# Editing a minibinder against acetyl-CoA acetyltransferase

The target, an acetyl-CoA acetyltransferase from Actinomycetes (possibly one domain of it): MPQITFTMATACETVDSVYATLSSGTQTMIAKGVRAEALGETSTVHAVLAKLKPLFLSTGNTFADTASKVSDPDMKAALNKLAEAARKEATFSSFAQFRSLESMTAAPEAVLKQKCSQAGSPLQNIE

The starting binder, 65 residues long: MMTKEQIKEYIESIKNPDLRKRLFYILNNLSPEEAKKELKKLYDGYKYRKKLDILIFIELYDDMN

This is the structural model for those sequences.
């Protein structure tokens, strides 16, 4: 079986481009969805969730694919945890569920930051 | 329209105790103009998902005012 592997630099660049896509615009949509939910604007909540779901699915797929291509076991584990979090985000039916994700993402994101910094390819867009 | 009590409930849901304390201070002690300046400083000083907690507060606070 051929083994496809990324260098750490390639993996870090791939990950950073995902965070660039998840930039302040995506977080602003989530914040507006939380506001709509608090105001009981159910149709707005559903519309925003529908716009976010394909983005989260794509994010999860990219993190899982990248994890399959890295050899560093700590980086692989962190990417798989982030893929799981992104795929879980894609299943949310309310914005209350988004506030619980920090516990799933903080530690693996710290691993990404450490590994990419050590590899000379620090993450620029992890927000 | 958001009420102050709804915003307090949101702040209580934030897990970071320093951020909760700072957001309660802003809510209870600052004018809207002072709050805007302090929120910008807070937003610029945080990274990761903590910026999301701050953006949510800003959206709720702006709706109340």
């Amino acid at each position: 079986m051929p083994q496809i592997t990324f260098t750490m630099a390639t993996a870090c660049e791939t990950v950073d481009s995902v965070y660039a896509t998840l930039s302040s615009g995506t977080q602003t949509m989530i914040a507006k969805g939380v506001r709509a939910e608090a105001l009981g604007e159910t149709s707005t909540v559903h519309a925003v969730l529908a716009k976010l779901k394909p983005l989260f699915l794509s994010t999860g797929n990219t993190f899982a694919d990248t994890a399959s291509k890295v050899s560093d076991p700590d980086m692989k584990a962190a990417l798989n945890k982030l893929a799981e979090a992104a795929r879980k985000e894609a299943t949310f039916s309310s914005f209350a569920q988004f506030r619980s994700l920090e516990s799933m993402t903080a530690a693996p994101e710290a691993v990404l930051k450490q590994k990419c910094s050590q590899a000379g390819s620090p993450l620029q867009n992890i927000e | 329209m958001m009420t102050k009590e709804q915003i307090k409930e949101y702040i209580e849901s934030i897990k970071n105790p320093d951020l909760r304390k700072r957001l309660f201070y802003i809510l209870n002690n600052l004018s809207p103009e002072e709050a805007k300046k302090e929120l910008k400083k807070l937003y610029d000083g945080y990274k990761y998902r903590k910026k999301l907690d701050i953006l949510i507060f800003i959206e709720l606070y702006d709706d109340m005012n």

The starting site was mostly helical, and the binder met it chiefly with helix 4. Binder Leu52, Leu55, Ile56 and Leu60 lay along target Gln27, Ile30, Ala31, Val34 and Arg35, while binder Glu59 and Asp63 formed salt bridges with target Lys32 and Arg35, respectively. Around this strip, binder Met2 touched target Ala38 and Leu39, binder Tyr48 touched target Ile126, and binder Arg49 hydrogen-bonded to target Thr105.

All structures and effects on binding here were computed, so they are plausible estimates rather than measurements. Each candidate was made by editing the current lead, the best binder so far.

## 1. Candidate p.Leu52Asn

Compared with the starting design, the p.Leu52Asn candidate was predicted to bind more weakly. Leu52, in helix 4, had rested against target Gln27 and Ile30; with asparagine, the binder could not be placed reliably. A polar amide was probably a poor partner for the hydrocarbon side chain of Ile30. The edit was dropped.

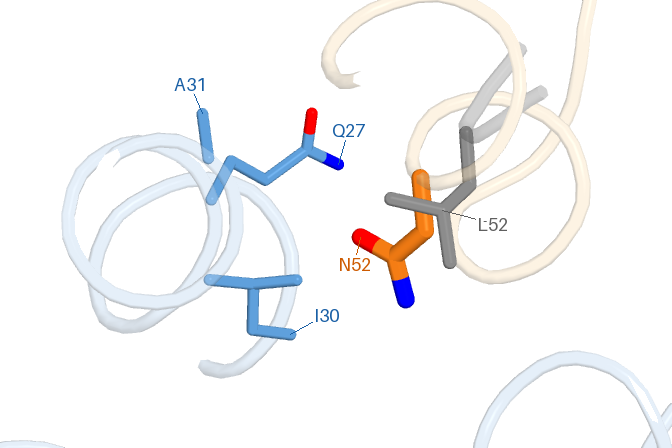
The p.Leu52Asn edit, with the old side chain in gray, the new one in orange, and target Gln27, Ile30 and Ala31 in blue. Dashes in these pictures mark polar contacts in a single prediction; a bond that most other predictions lack is treated as absent in the text.

## 2. Candidate p.Met2Glu

With p.Met2Glu in place, predicted binding fell. The methionine, in the binder's N-terminal loop, had covered target Ala38 and Leu39, and the candidate had no well-defined position on the target. Burying a carboxylate against these nonpolar residues would probably strip away its water without compensation. The starting design remained the current lead.

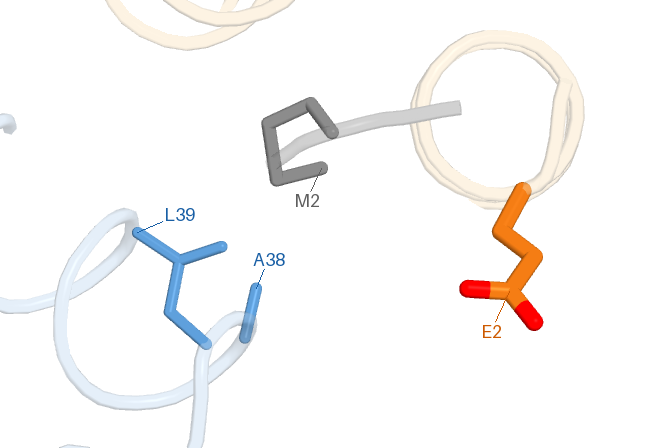
The p.Met2Glu candidate, overlaid on the earlier design's pose, beside target Ala38 and Leu39.

## 3. Candidate p.Asp53Ser with p.Glu59Ala

The predicted binding outcome for p.Asp53Ser with p.Glu59Ala was a loss. In helix 4, Asp53 had sat near the like charge of target Glu102, while Glu59 had touched target Ala31 and paired with Lys32. The modelled arrangement became uncertain. Losing the salt bridge may have outweighed any relief from repulsion, but the edits were not separated. Neither was kept.

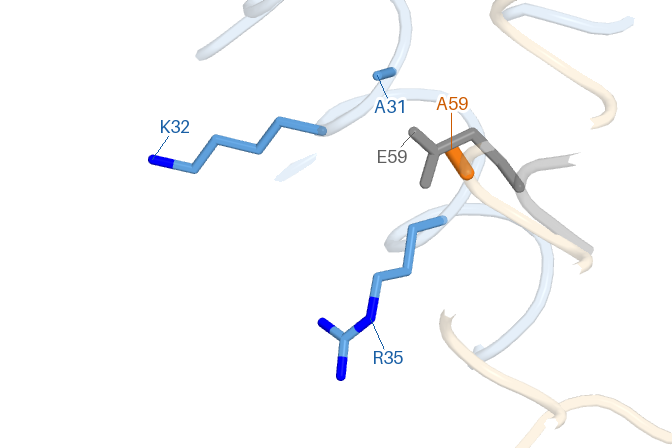
The p.Glu59Ala edit with target Ala31, Lys32 and Arg35.

## 4. Candidate p.Asp53Glu

The p.Asp53Glu candidate was predicted to bind tighter, and it became the current lead. Aspartate had been close to target Glu102, whereas glutamate made no consistent target contact. The longer side chain may have let the negative charges move apart. Backbone hydrogen bonds also appeared from binder Lys47 to target Glu127 and from binder Tyr48 to target Gln27.

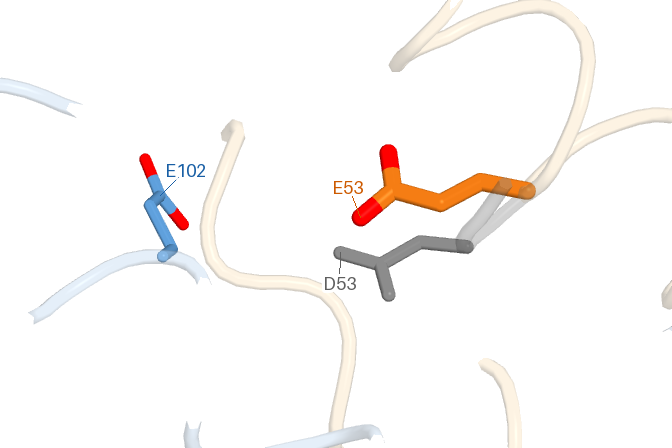
The p.Asp53Glu edit with target Glu102.

## 5. Candidate p.Tyr10Phe

With p.Tyr10Phe in place, modelled binding rose, and the edit was carried forward. Tyr10, in helix 1, had only grazed target Arg99, but phenylalanine packed against it. That arginine also gained a salt bridge with binder Glu53 and contact with binder Ile56. Removing the hydroxyl perhaps let the ring settle closer to the arginine.

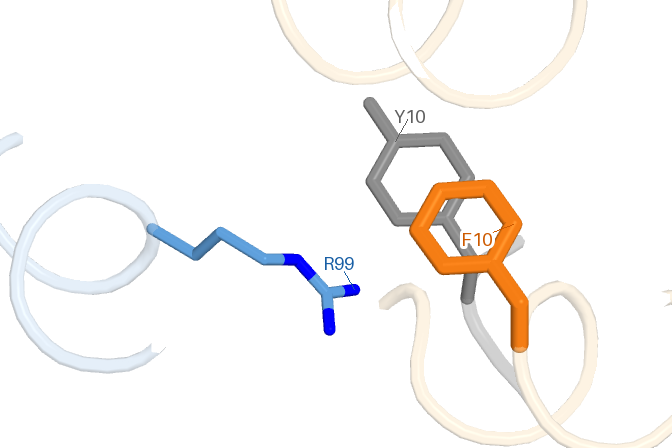
The p.Tyr10Phe edit with target Arg99.

## 6. Candidate p.Tyr46Ser with p.Lys47Asn

Against the current lead, p.Tyr46Ser with p.Lys47Asn gave a loss in predicted binding and was set aside. Both positions lay in the loop before helix 4. Tyr46 had brushed target Glu127, and serine held no lasting contact. Lys47 had lain against target Ile126 and Glu127, hydrogen-bonding to the latter through its backbone, whereas the shorter asparagine scarcely reached Glu127. Binder Tyr48 also lost contact with target Tyr19 and Ser23.

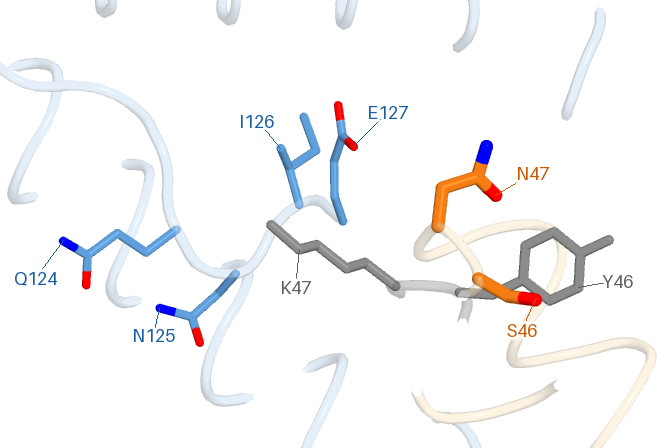
The p.Tyr46Ser and p.Lys47Asn edits with target Gln124, Asn125, Ile126 and Glu127.

## 7. Candidate p.Glu59Ser

The p.Glu59Ser candidate was predicted to bind far more weakly than the current lead and was discarded. Binder Glu59 had stretched across target Ala31, Lys32 and Arg35, forming a salt bridge with Lys32. With serine, no dependable complex emerged. This single edit suggested that the position needed glutamate's length, its charge or both.

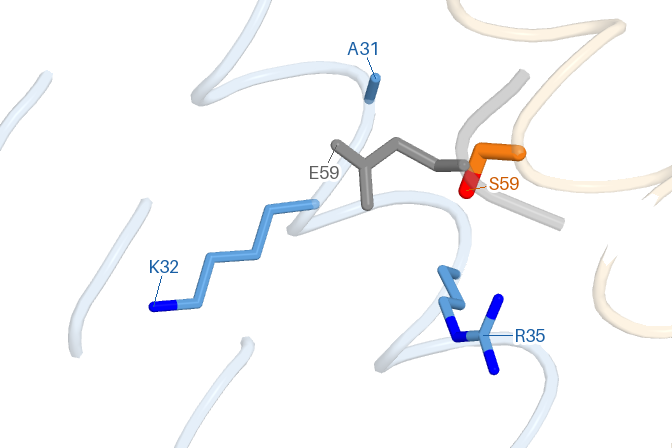
The p.Glu59Ser edit with target Ala31, Lys32 and Arg35.

## 8. Candidate p.Tyr46Ser

With p.Tyr46Ser alone, predicted binding rose, giving a new current lead. Serine, like tyrosine, only skimmed target Glu127. Binder Gln6 gained a hydrogen bond to the backbone of target Ala38, while binder Arg49, Ile56 and Glu59 lost packing against target Thr105, Arg99 and Lys32, respectively. These mixed changes did not clearly explain the gain. The result did, however, point to p.Lys47Asn as the harmful edit in candidate 6.

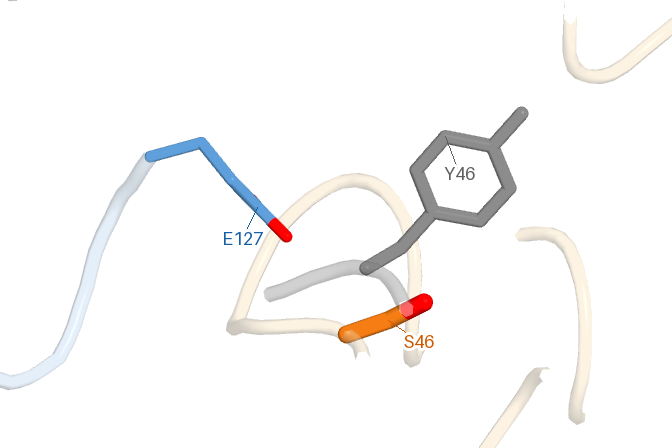
The p.Tyr46Ser edit with target Glu127.

## 9. Candidate p.Ile14Ala with p.Glu59Gln

The computed binding outcome for p.Ile14Ala with p.Glu59Gln was a large loss, and neither edit was kept. Ile14, in a binder loop, had made only glancing contact with target Arg99, while binder Glu59 had rested on target Ala31. The candidate's placement was uncertain. Glutamine preserves glutamate's size, so the result fitted a need for charge at position 59, although trimming Ile14 could also have disturbed the binder's fold.

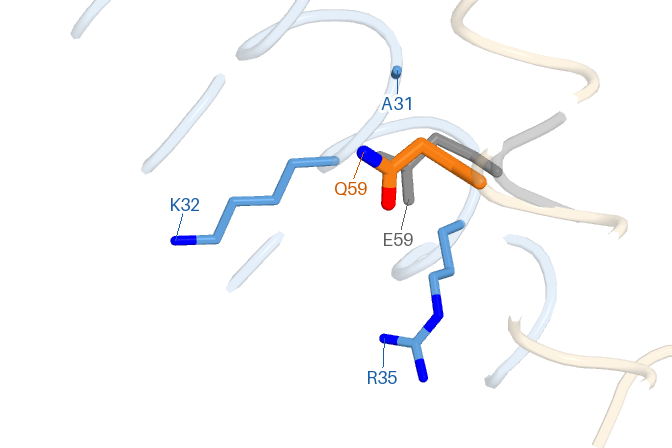
The p.Glu59Gln edit with target Ala31, Lys32 and Arg35.

## 10. Candidate p.Met2Ile with p.Glu53Tyr

The candidate carrying p.Met2Ile and p.Glu53Tyr was predicted to bind tighter and became the current lead. Isoleucine preserved methionine's nonpolar contact with target Ala38 and Leu39. Binder position 53 exchanged a salt bridge with target Arg99 for a hydrogen bond to Glu102, a natural acceptor for a tyrosine hydroxyl. Binder Lys47 gained contact with target Asn125, while binder Ser13 lost a hydrogen bond to target Arg99. Neither edit could be credited alone.

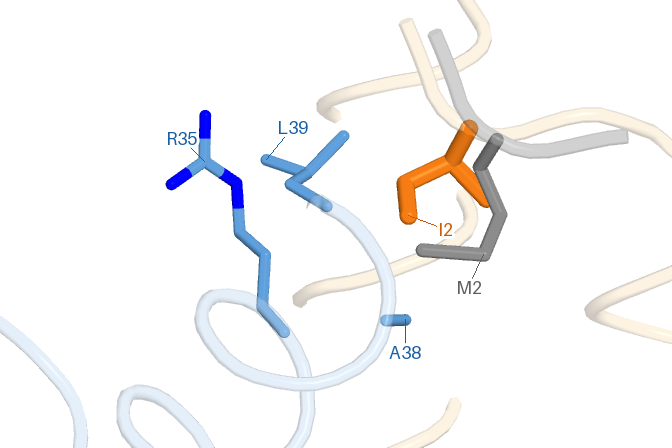
The p.Met2Ile edit with target Arg35, Ala38 and Leu39.

## 11. Candidate p.Tyr48Phe with p.Leu60Pro

With p.Tyr48Phe and p.Leu60Pro in place, predicted binding fell sharply, and both were dropped. Binder Tyr48 had nestled among target Tyr19, Leu22, Gln27 and Ile126, and binder Leu60 had leaned on target Arg35. No convincing bound arrangement remained. Proline lacks the backbone NH that helices use and may have distorted helix 4, but a cost from removing the tyrosine hydroxyl could not be excluded.

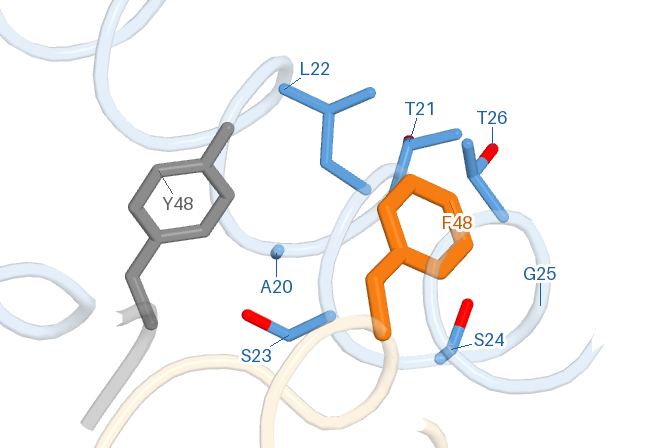
The p.Tyr48Phe edit, with the candidate overlaid on the earlier design's pose, beside target residues Ala20 through Thr26.

## 12. Candidate p.Lys15Gly with p.Tyr53Phe

For p.Lys15Gly with p.Tyr53Phe, the outcome was a loss in predicted binding, so the current lead stood. Binder loop position 15 hardly touched target Glu102 before or after. Phenylalanine at 53 gave up tyrosine's hydrogen bond to Glu102 and found no stable replacement. The missing hydroxyl was a plausible cause, though glycine might also have loosened its loop.

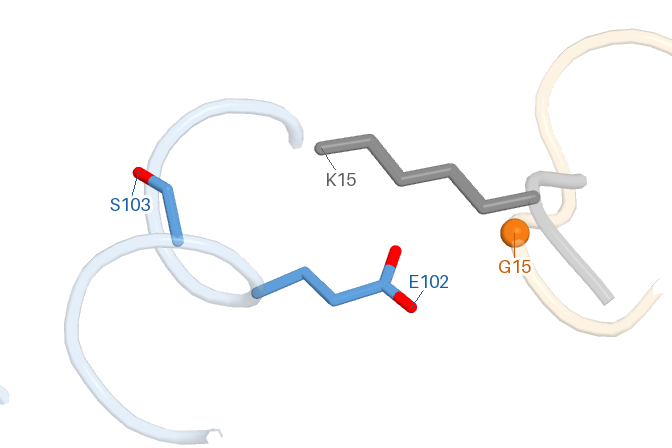
The p.Lys15Gly edit with target Glu102 and Ser103.

## 13. Candidate p.Lys47His

The p.Lys47His candidate was predicted to bind much more weakly and was not kept. Binder Lys47 had run along the target loop from Gln124 to Glu127, hydrogen-bonding to the backbone of Gln124 and, through its own backbone, to Glu127. Histidine retained only packing against Glu127, and binder Lys50 lost its contact there. Like asparagine, histidine probably lacked the reach and flexibility to follow this loop.

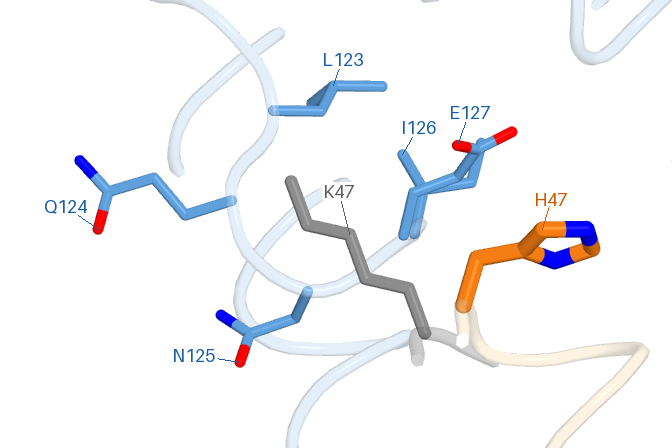
The p.Lys47His edit with target residues Leu123 through Glu127.

## 14. Candidate p.Ile2Phe

With p.Ile2Phe in place, computed binding fell steeply, so isoleucine stayed. The ring still touched target Ala38 and Leu39 and also reached Arg35. However, binder Leu60 lost its contact with that arginine, and binder Gln6 lost its hydrogen bond to target Ala38. The bulky ring appeared to gain its new contact by displacing useful neighbours.

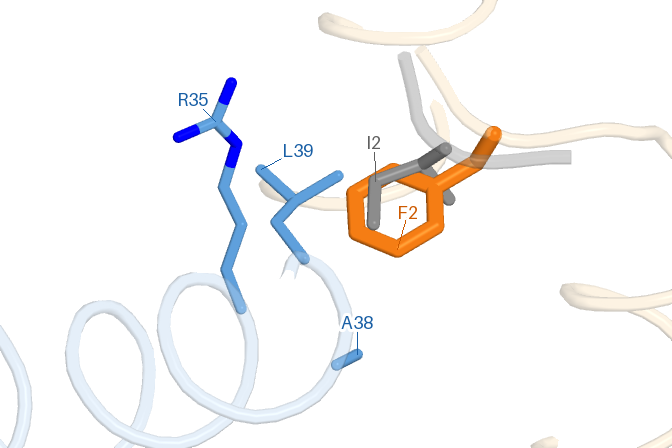
The p.Ile2Phe edit with target Arg35, Ala38 and Leu39.

## 15. Candidate p.Tyr48Glu with p.Leu55Asn

The predicted binding outcome for p.Tyr48Glu with p.Leu55Asn was a large loss, and the pair was discarded. Binder Glu48 hydrogen-bonded to target Gln27 and touched Glu127, but lacked tyrosine's packing against target Tyr19, Leu22, Gln27 and Ile126. Binder Leu55 had packed against Gln27, whereas asparagine only brushed it and Ala31. Binder Lys47 also lost its hold on target Gln124 and Asn125. Polar contacts apparently could not replace the lost packing, though each edit's share remained unknown.

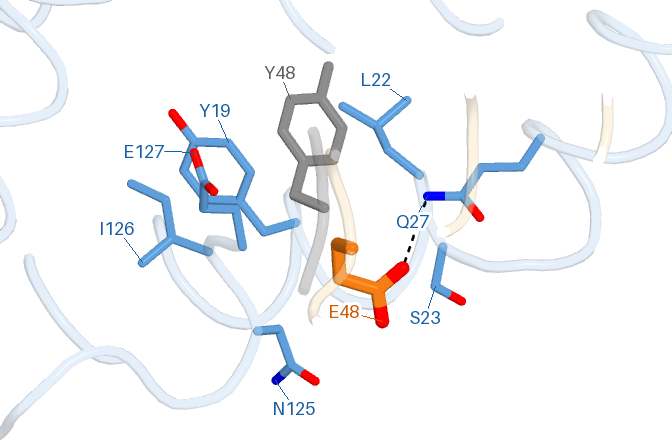
The p.Tyr48Glu edit with target residues including Tyr19, Leu22, Gln27, Ile126 and Glu127.

## 16. Candidate p.Asp63Arg

Relative to the current lead, the p.Asp63Arg candidate was expected to bind far more weakly, and it was dropped. Asp63, late in helix 4, had formed a salt bridge with target Arg35. Arginine still packed there but brought positive charges together, probably at a cost. Binder Glu59 and Asp62 formed new salt bridges with Arg35, while binder Lys47 lost packing against target Gln124, Asn125 and Ile126.

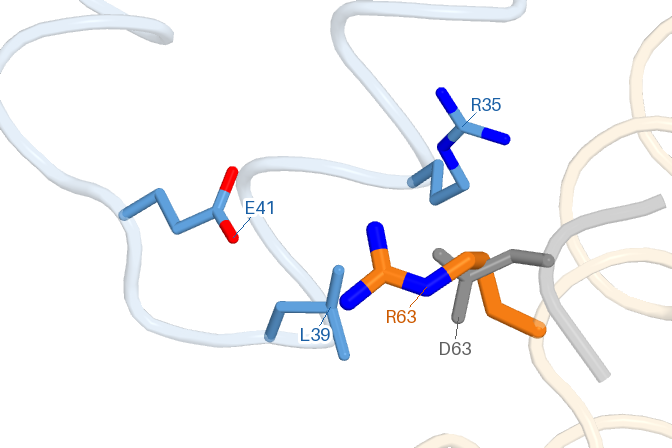
The p.Asp63Arg edit with target Arg35, Leu39 and Glu41.

## 17. Candidate p.Lys51Tyr

With p.Lys51Tyr in place, predicted binding fell markedly, and the edit was not kept. Both side chains at this helix 4 position merely grazed target Gln27, so direct contacts did not explain the result.

Nearby, binder Lys47 lost its contacts with target Gln124 and traded its backbone hydrogen bond to Glu127 for a salt bridge. New backbone hydrogen bonds linked binder Ser46 to target Ser23 and binder Tyr48 to target Glu127. This rearrangement may have been less favorable overall.

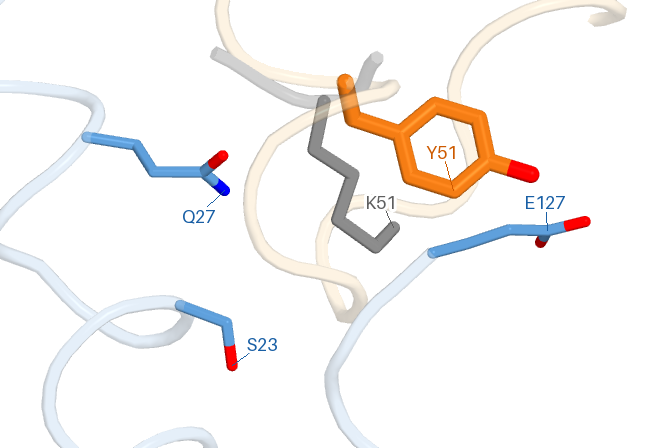
The p.Lys51Tyr edit with target Ser23, Gln27 and Glu127.

## The final design

The best design overall was candidate 10: MITKEQIKEFIESIKNPDLRKRLFYILNNLSPEEAKKELKKLYDGSKYRKKLYILIFIELYDDMN

It carried p.Met2Ile, p.Tyr10Phe, p.Tyr46Ser and p.Asp53Tyr, the last reached by way of glutamate. Its predicted binding was far better than that of the starting design, and its interface was modelled with confidence.

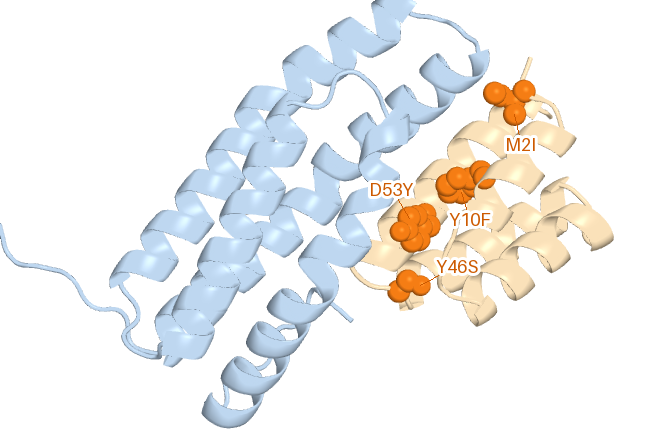
The whole final complex, with the target in pale blue, the binder in pale orange and the side chains that differ from the start as orange spheres.

## What this target wants from a binder

The predictions favored a helix with nonpolar side chains at 52, 55, 56 and 60, lying along the target from Gln27 to Arg35; of these, only Leu52 was edited alone. They also favored acids at binder positions 59 and 63, facing target Lys32 and Arg35. At the helix's other end, a long, flexible Lys47 followed target Gln124 to Glu127, and aromatic Tyr48 packed among target Tyr19, Leu22, Gln27 and Ile126.

Around that core, the favored binder had a medium-sized nonpolar residue at 2 against target Ala38 and Leu39, phenylalanine at 10 and serine at 46. A hydrogen-bond donor at 53 seemed to suit target Glu102, though that evidence came from paired edits.

The predictions argued against charge or a bulky ring at binder position 2, shorter side chains at 47, tyrosine at 51, asparagine at 52, removal of the acid at 59 and a positive charge at 63. Less directly, they discouraged proline within helix 4 and replacing Tyr48 and Leu55 with more polar residues.